User: I have a nanobody designed against a putative phosphoesterase or phosphohydrolase, possibly one domain of it. How does it sit?

Target: MTPPIFFMSDTHFDSERTWTYSRRPFASVADMNQHMLKAINKLPKNSVLWHLGDWGKFEFVEAIRSDIQVQLVMGNWDEDAYKATGLSFEAWRDKLLGMGFAAVYEHPLVLPISNDESYWLCHKPSERNPGYFNLFGHIHRCMLAKANGLNVGVDQHFYAPISLDTVRFWRNAIENHYDEEVWME

Starting nanobody: EVQLVESGGGLVQPGGSLRLSCTTSTSILSFHIVGWYRQAPGKQRELVASIFSGGIKNYADSMKGRFTISRDNARNTVFLEMNNLTTEDTAVYYCNAVDLDGEDGAEDYWGQGTQVTVSS

Backbone model:
């Protein structure tokens, strides 16, 4: 039986700056943290959560059920935090694994679902791969979708993970139902 | 039926301290989140502090440094240590517990509240 797969990004746990500048609809940073942690902890047993970067305070992974496999693809805030340590990537990754992350990926990657279904996972839209449907974050409320991808950032999805079925819904809509008026330059 | 019973509220002078307690009728380990909210007259209920099953603590900014949340798993009790209290801390304080393993998703449980009054 295949584990349930979910996506999110740009949680920015414990970030007063992000709470303020993204106008997140919470009374406090603590309320923001609690809301997103509750949303993650509601996932089905043994879920795989792909987080596409800009986690925030990494220790908050300790608040997540141990049966949820959190896969982190690094964003720019995560990279800044890593470089500030002066550690090798392997040593820094091992620290995060010790906190409870199931995996940490330094670079964008392909997520294969089946022979006919795969996704490019990246943090920044500029890191997209034109050979794939892309999942990305970084741009918060600026845009939900690109012609070849979907923003999985929490600011677009009620501060909660979205399921693979939700991603499939958007992929079908983007590829088959929207016209170039959405993408016009 | 899950029950949360608060105690430790009362009247205290500015600069004083109080320790609130909340005892759960079931094992405290069955809750993914336990914590404290407060509601002052004419204001919305606000999160004060919470502690997650992994032990990480989450504080509202105005409470950092003055308030400490902790739990005693053996006694099924969560505590809020409140120090250097001001009149702005006057509110009803509510215990909250969240069970994320419910059939329909998360279930929130609330105590009846305990009054904290800070006044000279």
């Amino acid at each position: 039986m295949t584990p349930p797969i979910f996506f999110m990004s740009d949680t920015h746990f414990d970030s007063e700056r992000t709470w303020t500048y993204s106008r997140r609809p919470f009374a406090s940073v603590a309320d923001m943290n609690q809301h997103m942690l509750k949303a993650i902890n509601k996932l089905p047993k043994n879920s795989v959560l792909w987080h596409l970067g800009d986690w925030g305070k990494f220790e908050f992974v300790e608040a997540i059920r141990s049966d949820i496999q959190v896969q982190l693809v690094m964003g720019n805030w995560d990279e800044d935090a890593y470089k500030a340590t002066g550690l090798s990537f392997e040593a820094w990754r091992d620290k995060l694994l010790g906190m409870g992350f199931a995996a940490v990926y330094e670079h964008p990657l392909v997520l294969p679902i089946s022979n006919d279904e795969s996704y490019w996972l990246c943090h920044k839209p500029s890191e997209r791969n034109p050979g794939y449907f892309n999942l990305f974050g970084h741009i918060h409320r600026c845009m939900l979708a690109k012609a070849n991808g979907l923003n999985v950032g929490v600011d677009q999805h009620f501060y909660a993970p979205i399921s693979l079925d939700t991603v499939r819904f958007w992929r079908n809509a983007i590829e088959n139902h929207y016209d170039e008026e959405v993408w016009m330059e | 039926e899950v029950q949360l019973v608060e105690s430790g509220g009362g009247l205290v002078q500015p600069g004083g301290s109080l320790r609130l307690s909340c005892t759960t009728s079931t094992s405290i380990l069955s809750f993914h989140i336990v914590g404290w909210y407060r509601q002052a007259p004419g204001k919305q209920r606000e999160l004060v502090a919470s502690i997650f099953s992994g032990g990480i603590k989450n504080y509202a900014d105005s409470m950092k440094g003055r308030f400490t949340i902790s739990r005693d798993n053996a006694r099924n009790t969560v505590f809020l240590e409140m120090n250097n209290l001001t009149t702005e801390d006057t509110a009803v304080y509510y215990c909250n517990a969240v069970d994320l393993d419910g059939e329909d998703g998360a279930e929130d449980y609330w105590g009846q509240g305990t009054q904290v009054t800070v006044s000279s």

Advisor: It lies against a mostly helical patch. Numbering each chain sequentially, the binder's Y37 and S50 hydrogen-bond to target Q34, and its N58 to target A30 and N33. Binder F52 and I56 cover the area around target L37, F60 and A63, while binder D108 forms a salt bridge with target K38. All structures and binding changes here come from computer prediction, not experiment.

User: The first round changes the binder from G to N at position 54, N to L at 58 and V to I at 98. What happens?

Advisor: Predicted affinity falls sharply, with no reliable placement of the binder. G54 and V98 only graze the target, but N58 in CDR2 makes hydrogen bonds that leucine's side chain cannot. That is a plausible cause, though not an isolated one.

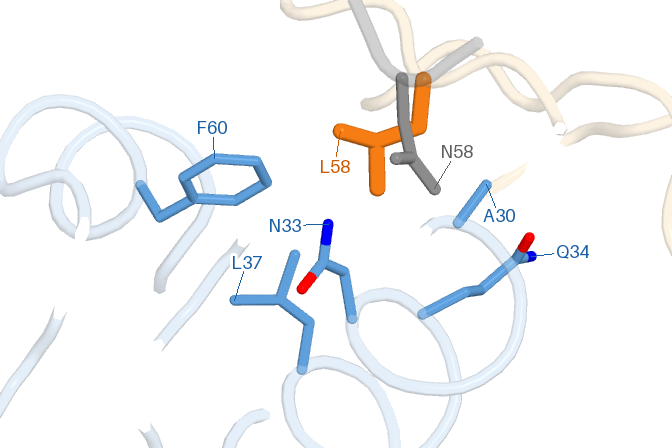
N to L at 58 near target A30, N33 and Q34, with the old side chain gray, the new one orange and target residues blue. Here and below, any dashes link polar atoms that lie close in one sampled model; the text counts only contacts that most of the models share.

User: What about H to N at position 32?

Advisor: Predicted affinity holds about level, so the parent sequence stays. In CDR1, H32 rests against target R65, which the smaller asparagine hardly reaches. That contact seems dispensable.

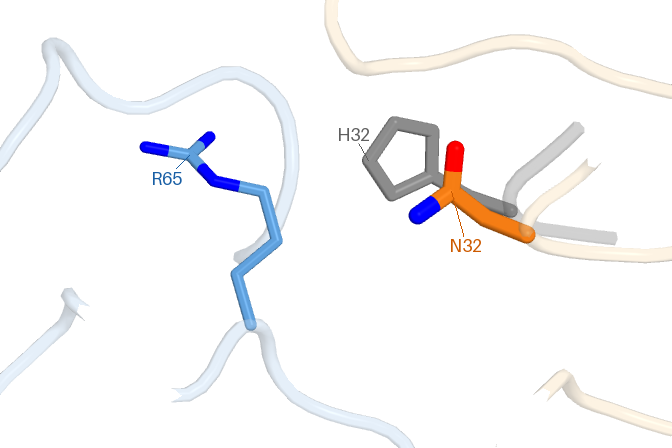
H to N at 32, with target R65.

User: And G to Y at 54, N to L at 58 and Y to L at 59?

Advisor: A large fall in predicted affinity follows, without a dependable pose. G54 and Y59 only brush target E62 and A30, respectively. Losing N58's polar side chain is again a suspect, though replacing flexible glycine could also strain CDR2.

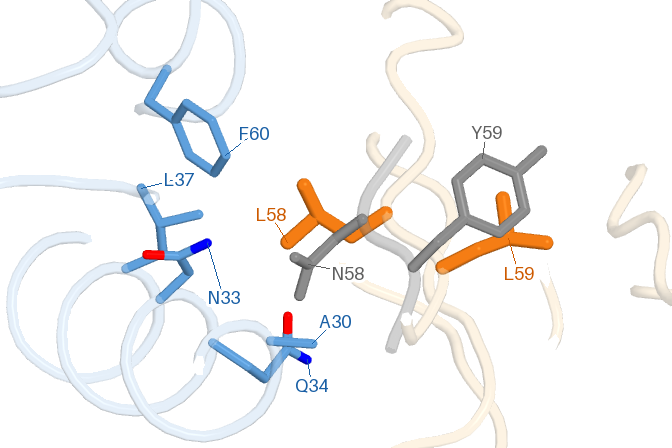
N to L at 58 and Y to L at 59, near target A30, N33 and Q34.

User: F to L at position 52, alone?

Advisor: Predicted affinity falls steeply, and the binder finds no convincing position. F52 in CDR2 lies against target Q34, L37 and A63. Leucine is also hydrophobic, so the ring's size and flat shape probably matter.

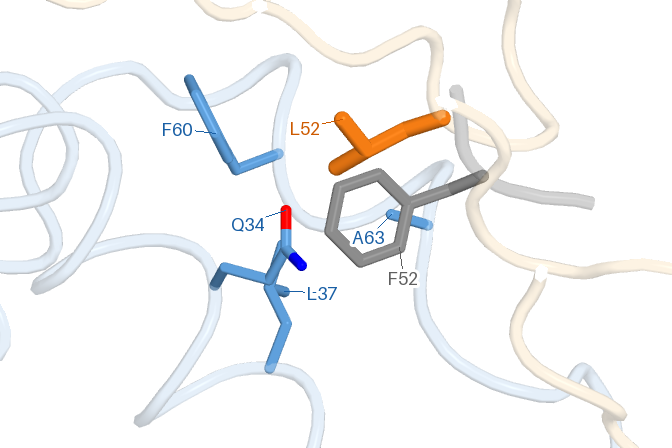
F to L at 52, with target Q34, L37, F60 and A63.

User: How does N to Y at position 58 fare?

Advisor: It brings a large fall in predicted affinity and leaves the pose uncertain. This single substitution shows that the position is sensitive. A bulky ring presumably cannot reproduce the short amide's bonds to target N33 and the A30 backbone.

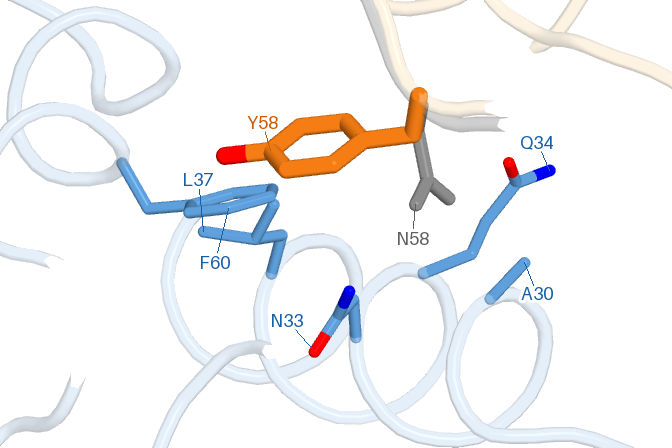
N to Y at 58, laid onto the parent's pose near target A30, N33 and Q34.

User: Suppose F to Y at 52, N to Y at 58 and A to P at 106 come together.

Advisor: Predicted affinity again falls far, with no trustworthy complex. Y58 does that by itself, so little can be learned about the added hydroxyl at 52 or the proline at 106, where alanine skims target K42.

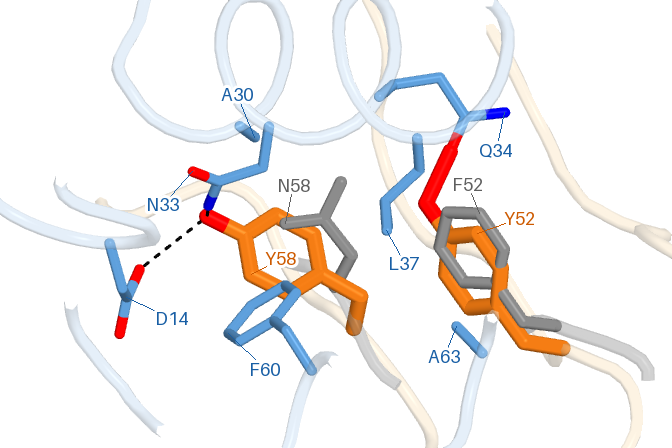
F to Y at 52 and N to Y at 58, near target A30, N33, L37 and A63.

User: F to V at 52, with L to S at 100?

Advisor: The pair makes predicted affinity fall heavily, and the placement is unreliable. Both shrink contacting side chains: F52 by target L37, and CDR3's L100 by target N41. Given the leucine result at 52, losing the ring may be enough.

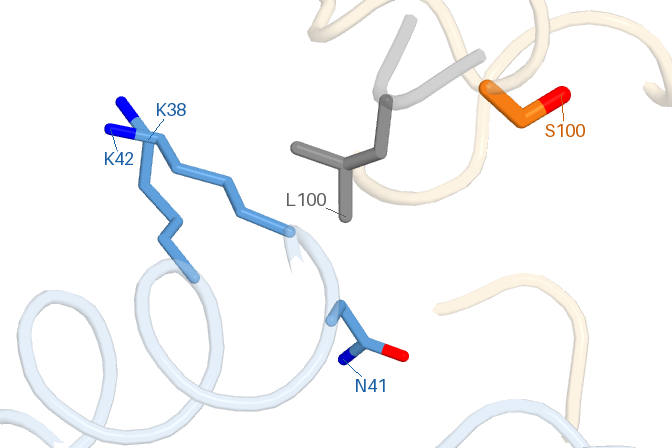
L to S at 100, laid onto the parent's pose near target K38, N41 and K42.

User: Next is F to V at 52, I to V at 56 and D to Y at 108.

Advisor: Predicted affinity falls a long way, with no settled pose. Besides removing the ring, this shortens I56, which touches target E59, F60 and A63, and removes the charge that pairs with target K38. Their effects cannot be separated.

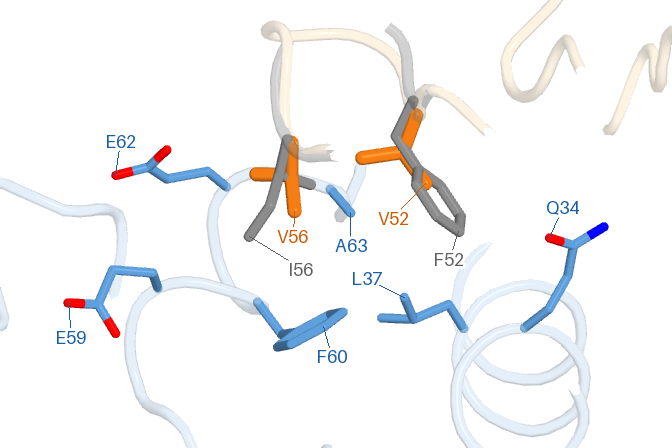
F to V at 52 and I to V at 56, laid onto the parent's pose near target L37, F60 and A63.

User: What of S to F at 50 and F to Y at 52?

Advisor: The fall in predicted affinity is large, and the docking is doubtful. Phenylalanine cannot make S50's hydrogen bond to target Q34 and may crowd it. Tyrosine's share is unclear.

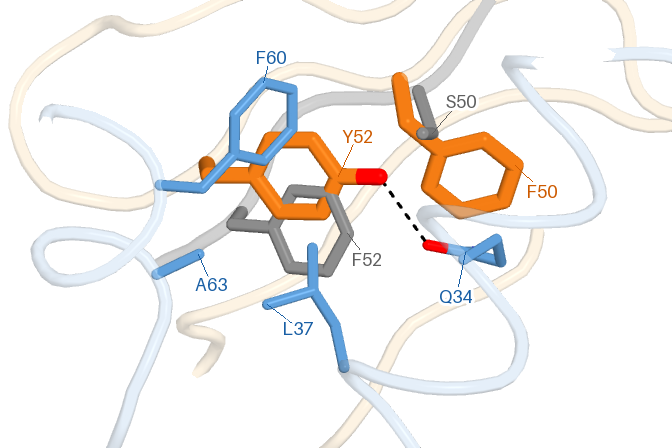
S to F at 50 and F to Y at 52, near target Q34, L37 and A63.

User: S to N at position 50?

Advisor: Predicted affinity falls sharply, without a credible pose. Asparagine can form hydrogen bonds, but its longer side chain may not fit where serine meets target Q34.

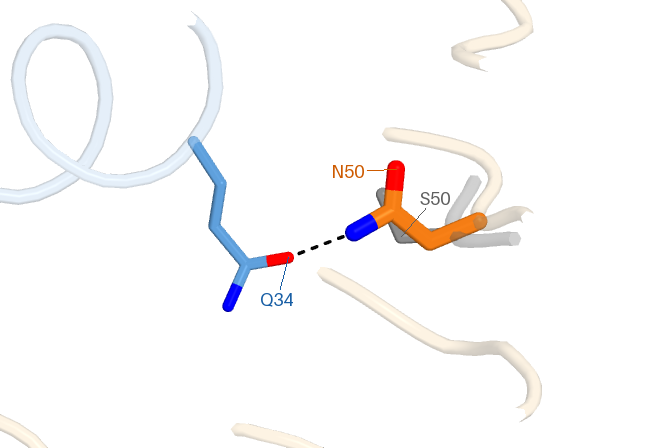
S to N at 50, with target Q34.

User: And S to A at that position?

Advisor: Here too predicted affinity falls steeply and the pose is unresolved. Alanine essentially removes just the hydroxyl, suggesting that the bond to target Q34 matters as well as small size.

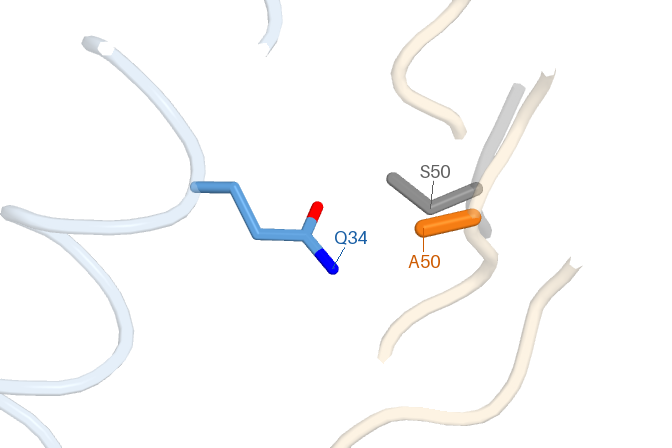
S to A at 50, with target Q34.

User: How about N to D at 58, L to Y at 100 and A to G at 106?

Advisor: Predicted affinity falls greatly, with no secure placement. Aspartate keeps N58's shape but cannot donate a side-chain hydrogen bond to the target's A30 backbone. The CDR3 substitutions, near target N41 and K42, may also contribute.

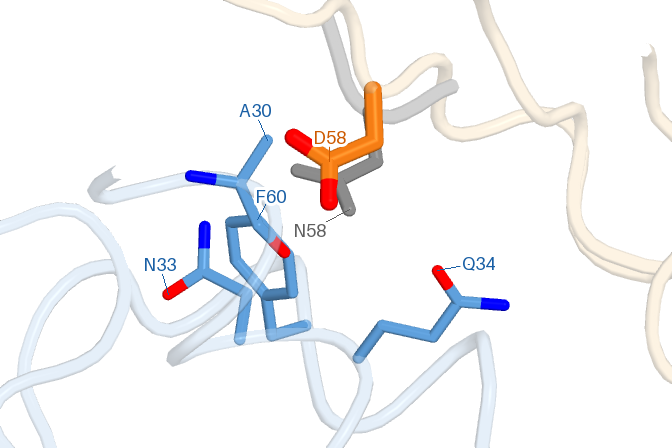
N to D at 58, with target A30, N33, Q34 and F60.

User: L to I at position 100, alone?

Advisor: Predicted affinity is essentially unchanged, and the parent sequence remains the starting design. Isoleucine keeps leucine's contact with target N41 and also reaches K38 and K42, but touching more residues brings no evident benefit.

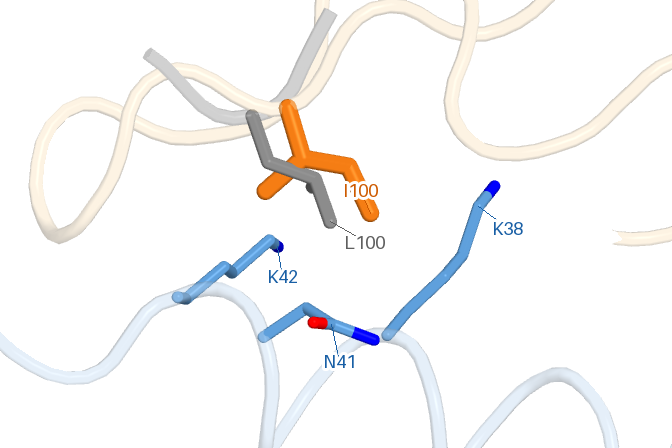
L to I at 100, with target K38, N41 and K42.

User: What if H to N at 32 is combined with Y to Q at 59?

Advisor: Predicted affinity rises, and this becomes the parent sequence. N32 loosens its contact with target R65, and Q59, like the tyrosine, only grazes target A30. Elsewhere, target Q34 gains a hydrogen bond from binder N58 and loses one from Y37. N32 alone is neutral, which points to Q59 or the pairing, but the contacts offer no clear explanation.

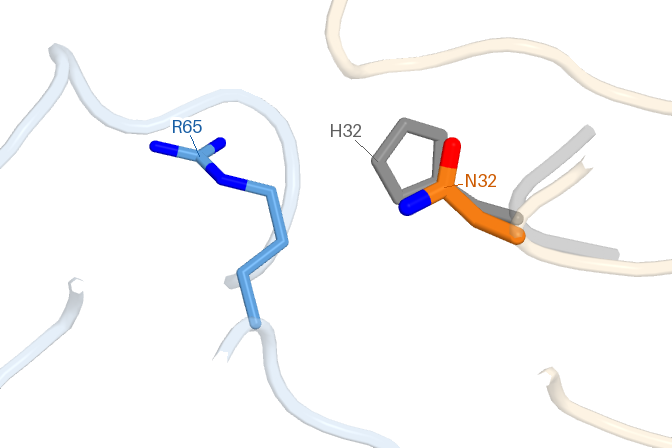
H to N at 32, with target R65.

User: On that parent, S to A at 50, I to D at 56 and L to V at 100?

Advisor: Predicted affinity falls far, with no reliable pose. A50 is already damaging alone in the starting design. D56 also puts a negative charge beside target E59 and F60, probably a poor match, while V100 offers less surface to target N41 and K42.

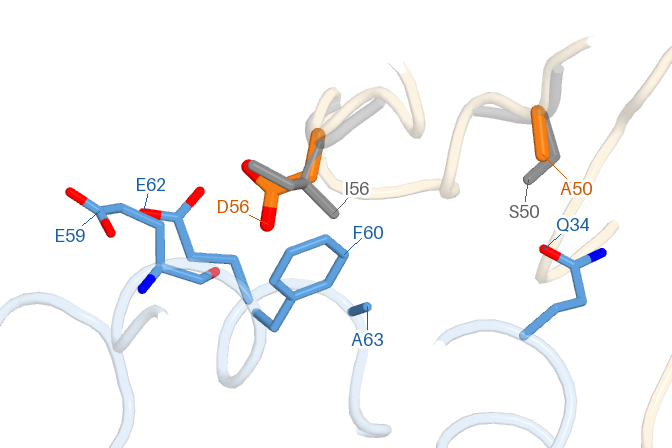
S to A at 50 and I to D at 56, laid onto the parent's pose near target Q34, E59 and F60.

User: V to F at position 98?

Advisor: This time predicted affinity rises, and F98 joins the parent sequence. In CDR3, valine scarcely reaches target K38, whereas phenylalanine lies against both K38 and K42. The ring likely suits the lysines' long hydrocarbon stems. Binder I33 also gains contact with target Q34, and the L47 backbone bonds to target D31, although I56 loses touch with target E59.

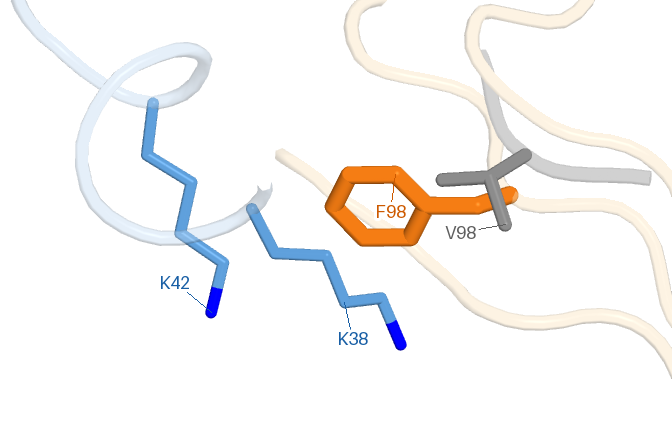
V to F at 98, with target K38 and K42.

User: Then I to N at 33, K to E at 57 and L to I at 100?

Advisor: Predicted affinity rises, and all three carry forward. Binder I33 leans on target Q34 and K38, while its replacement hydrogen-bonds to Q34, plausibly a better match for that amide. Position 57 still only brushes target F60. I100 keeps target N41 and R65 but gives up K42, and binder N96 gains a bond to target K38. No single substitution can be credited.

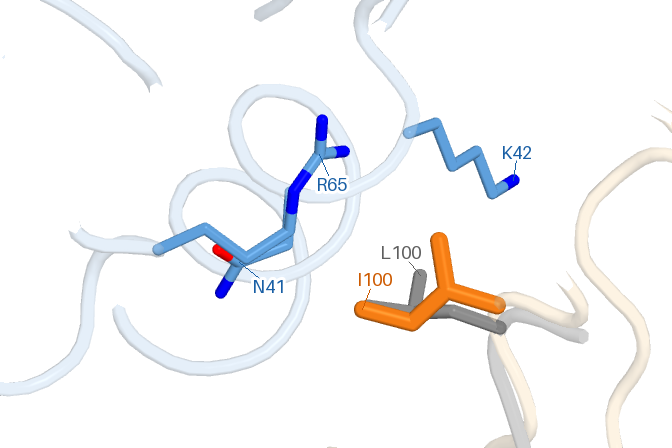
L to I at 100, with target N41, K42 and R65.

User: And S to D at 50 with A to S at 106?

Advisor: Predicted affinity falls sharply, so the parent sequence stands. D50 still bonds to target Q34, but binder N33 no longer does, and S106 has less contact with target K42 than alanine. Binder Q44 loses target A27, and L47 loses its backbone bond to target D31. The larger, charged aspartate may disturb its neighbors, though its effect is not isolated.

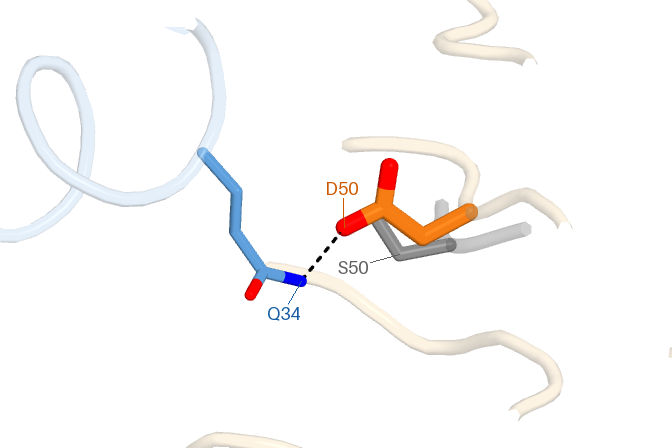
S to D at 50, with target Q34.

User: Which design comes out best?

Advisor: The one carrying N32, N33, E57, Q59, F98 and I100. Its modelled interface is confident, and its predicted affinity is far above that of the start.

Final nanobody: EVQLVESGGGLVQPGGSLRLSCTTSTSILSFNNVGWYRQAPGKQRELVASIFSGGIENQADSMKGRFTISRDNARNTVFLEMNNLTTEDTAVYYCNAFDIDGEDGAEDYWGQGTQVTVSS

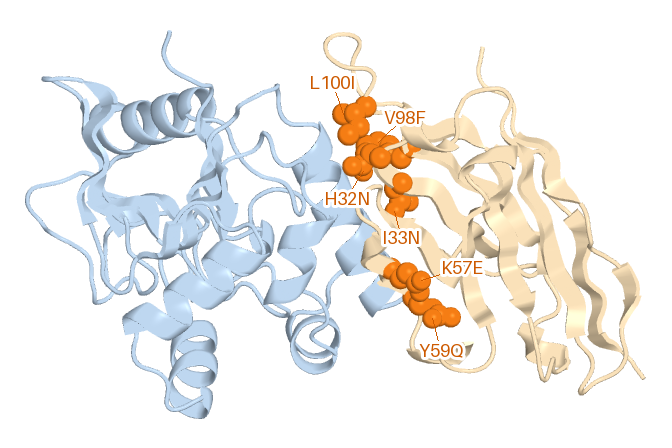
The final complex, with the target pale blue, the binder pale orange and side chains that differ from the start as orange spheres.

User: So what does this target want from a binder?

Advisor: The predictions favor small polar side chains around target Q34: serine at binder position 50, asparagine at 58, which also bonds to target A30 and N33, and possibly asparagine at 33. They favor phenylalanine at 52 against target L37 and A63, and at 98 against target K38 and K42. Position 100 accepts leucine or isoleucine. I56 beside target F60 and D108 paired with target K38 persist, though neither is tested alone.

The predictions argue against replacing S50 or N58, even with similar residues, and against exchanging the F52 ring for a smaller hydrophobic side chain.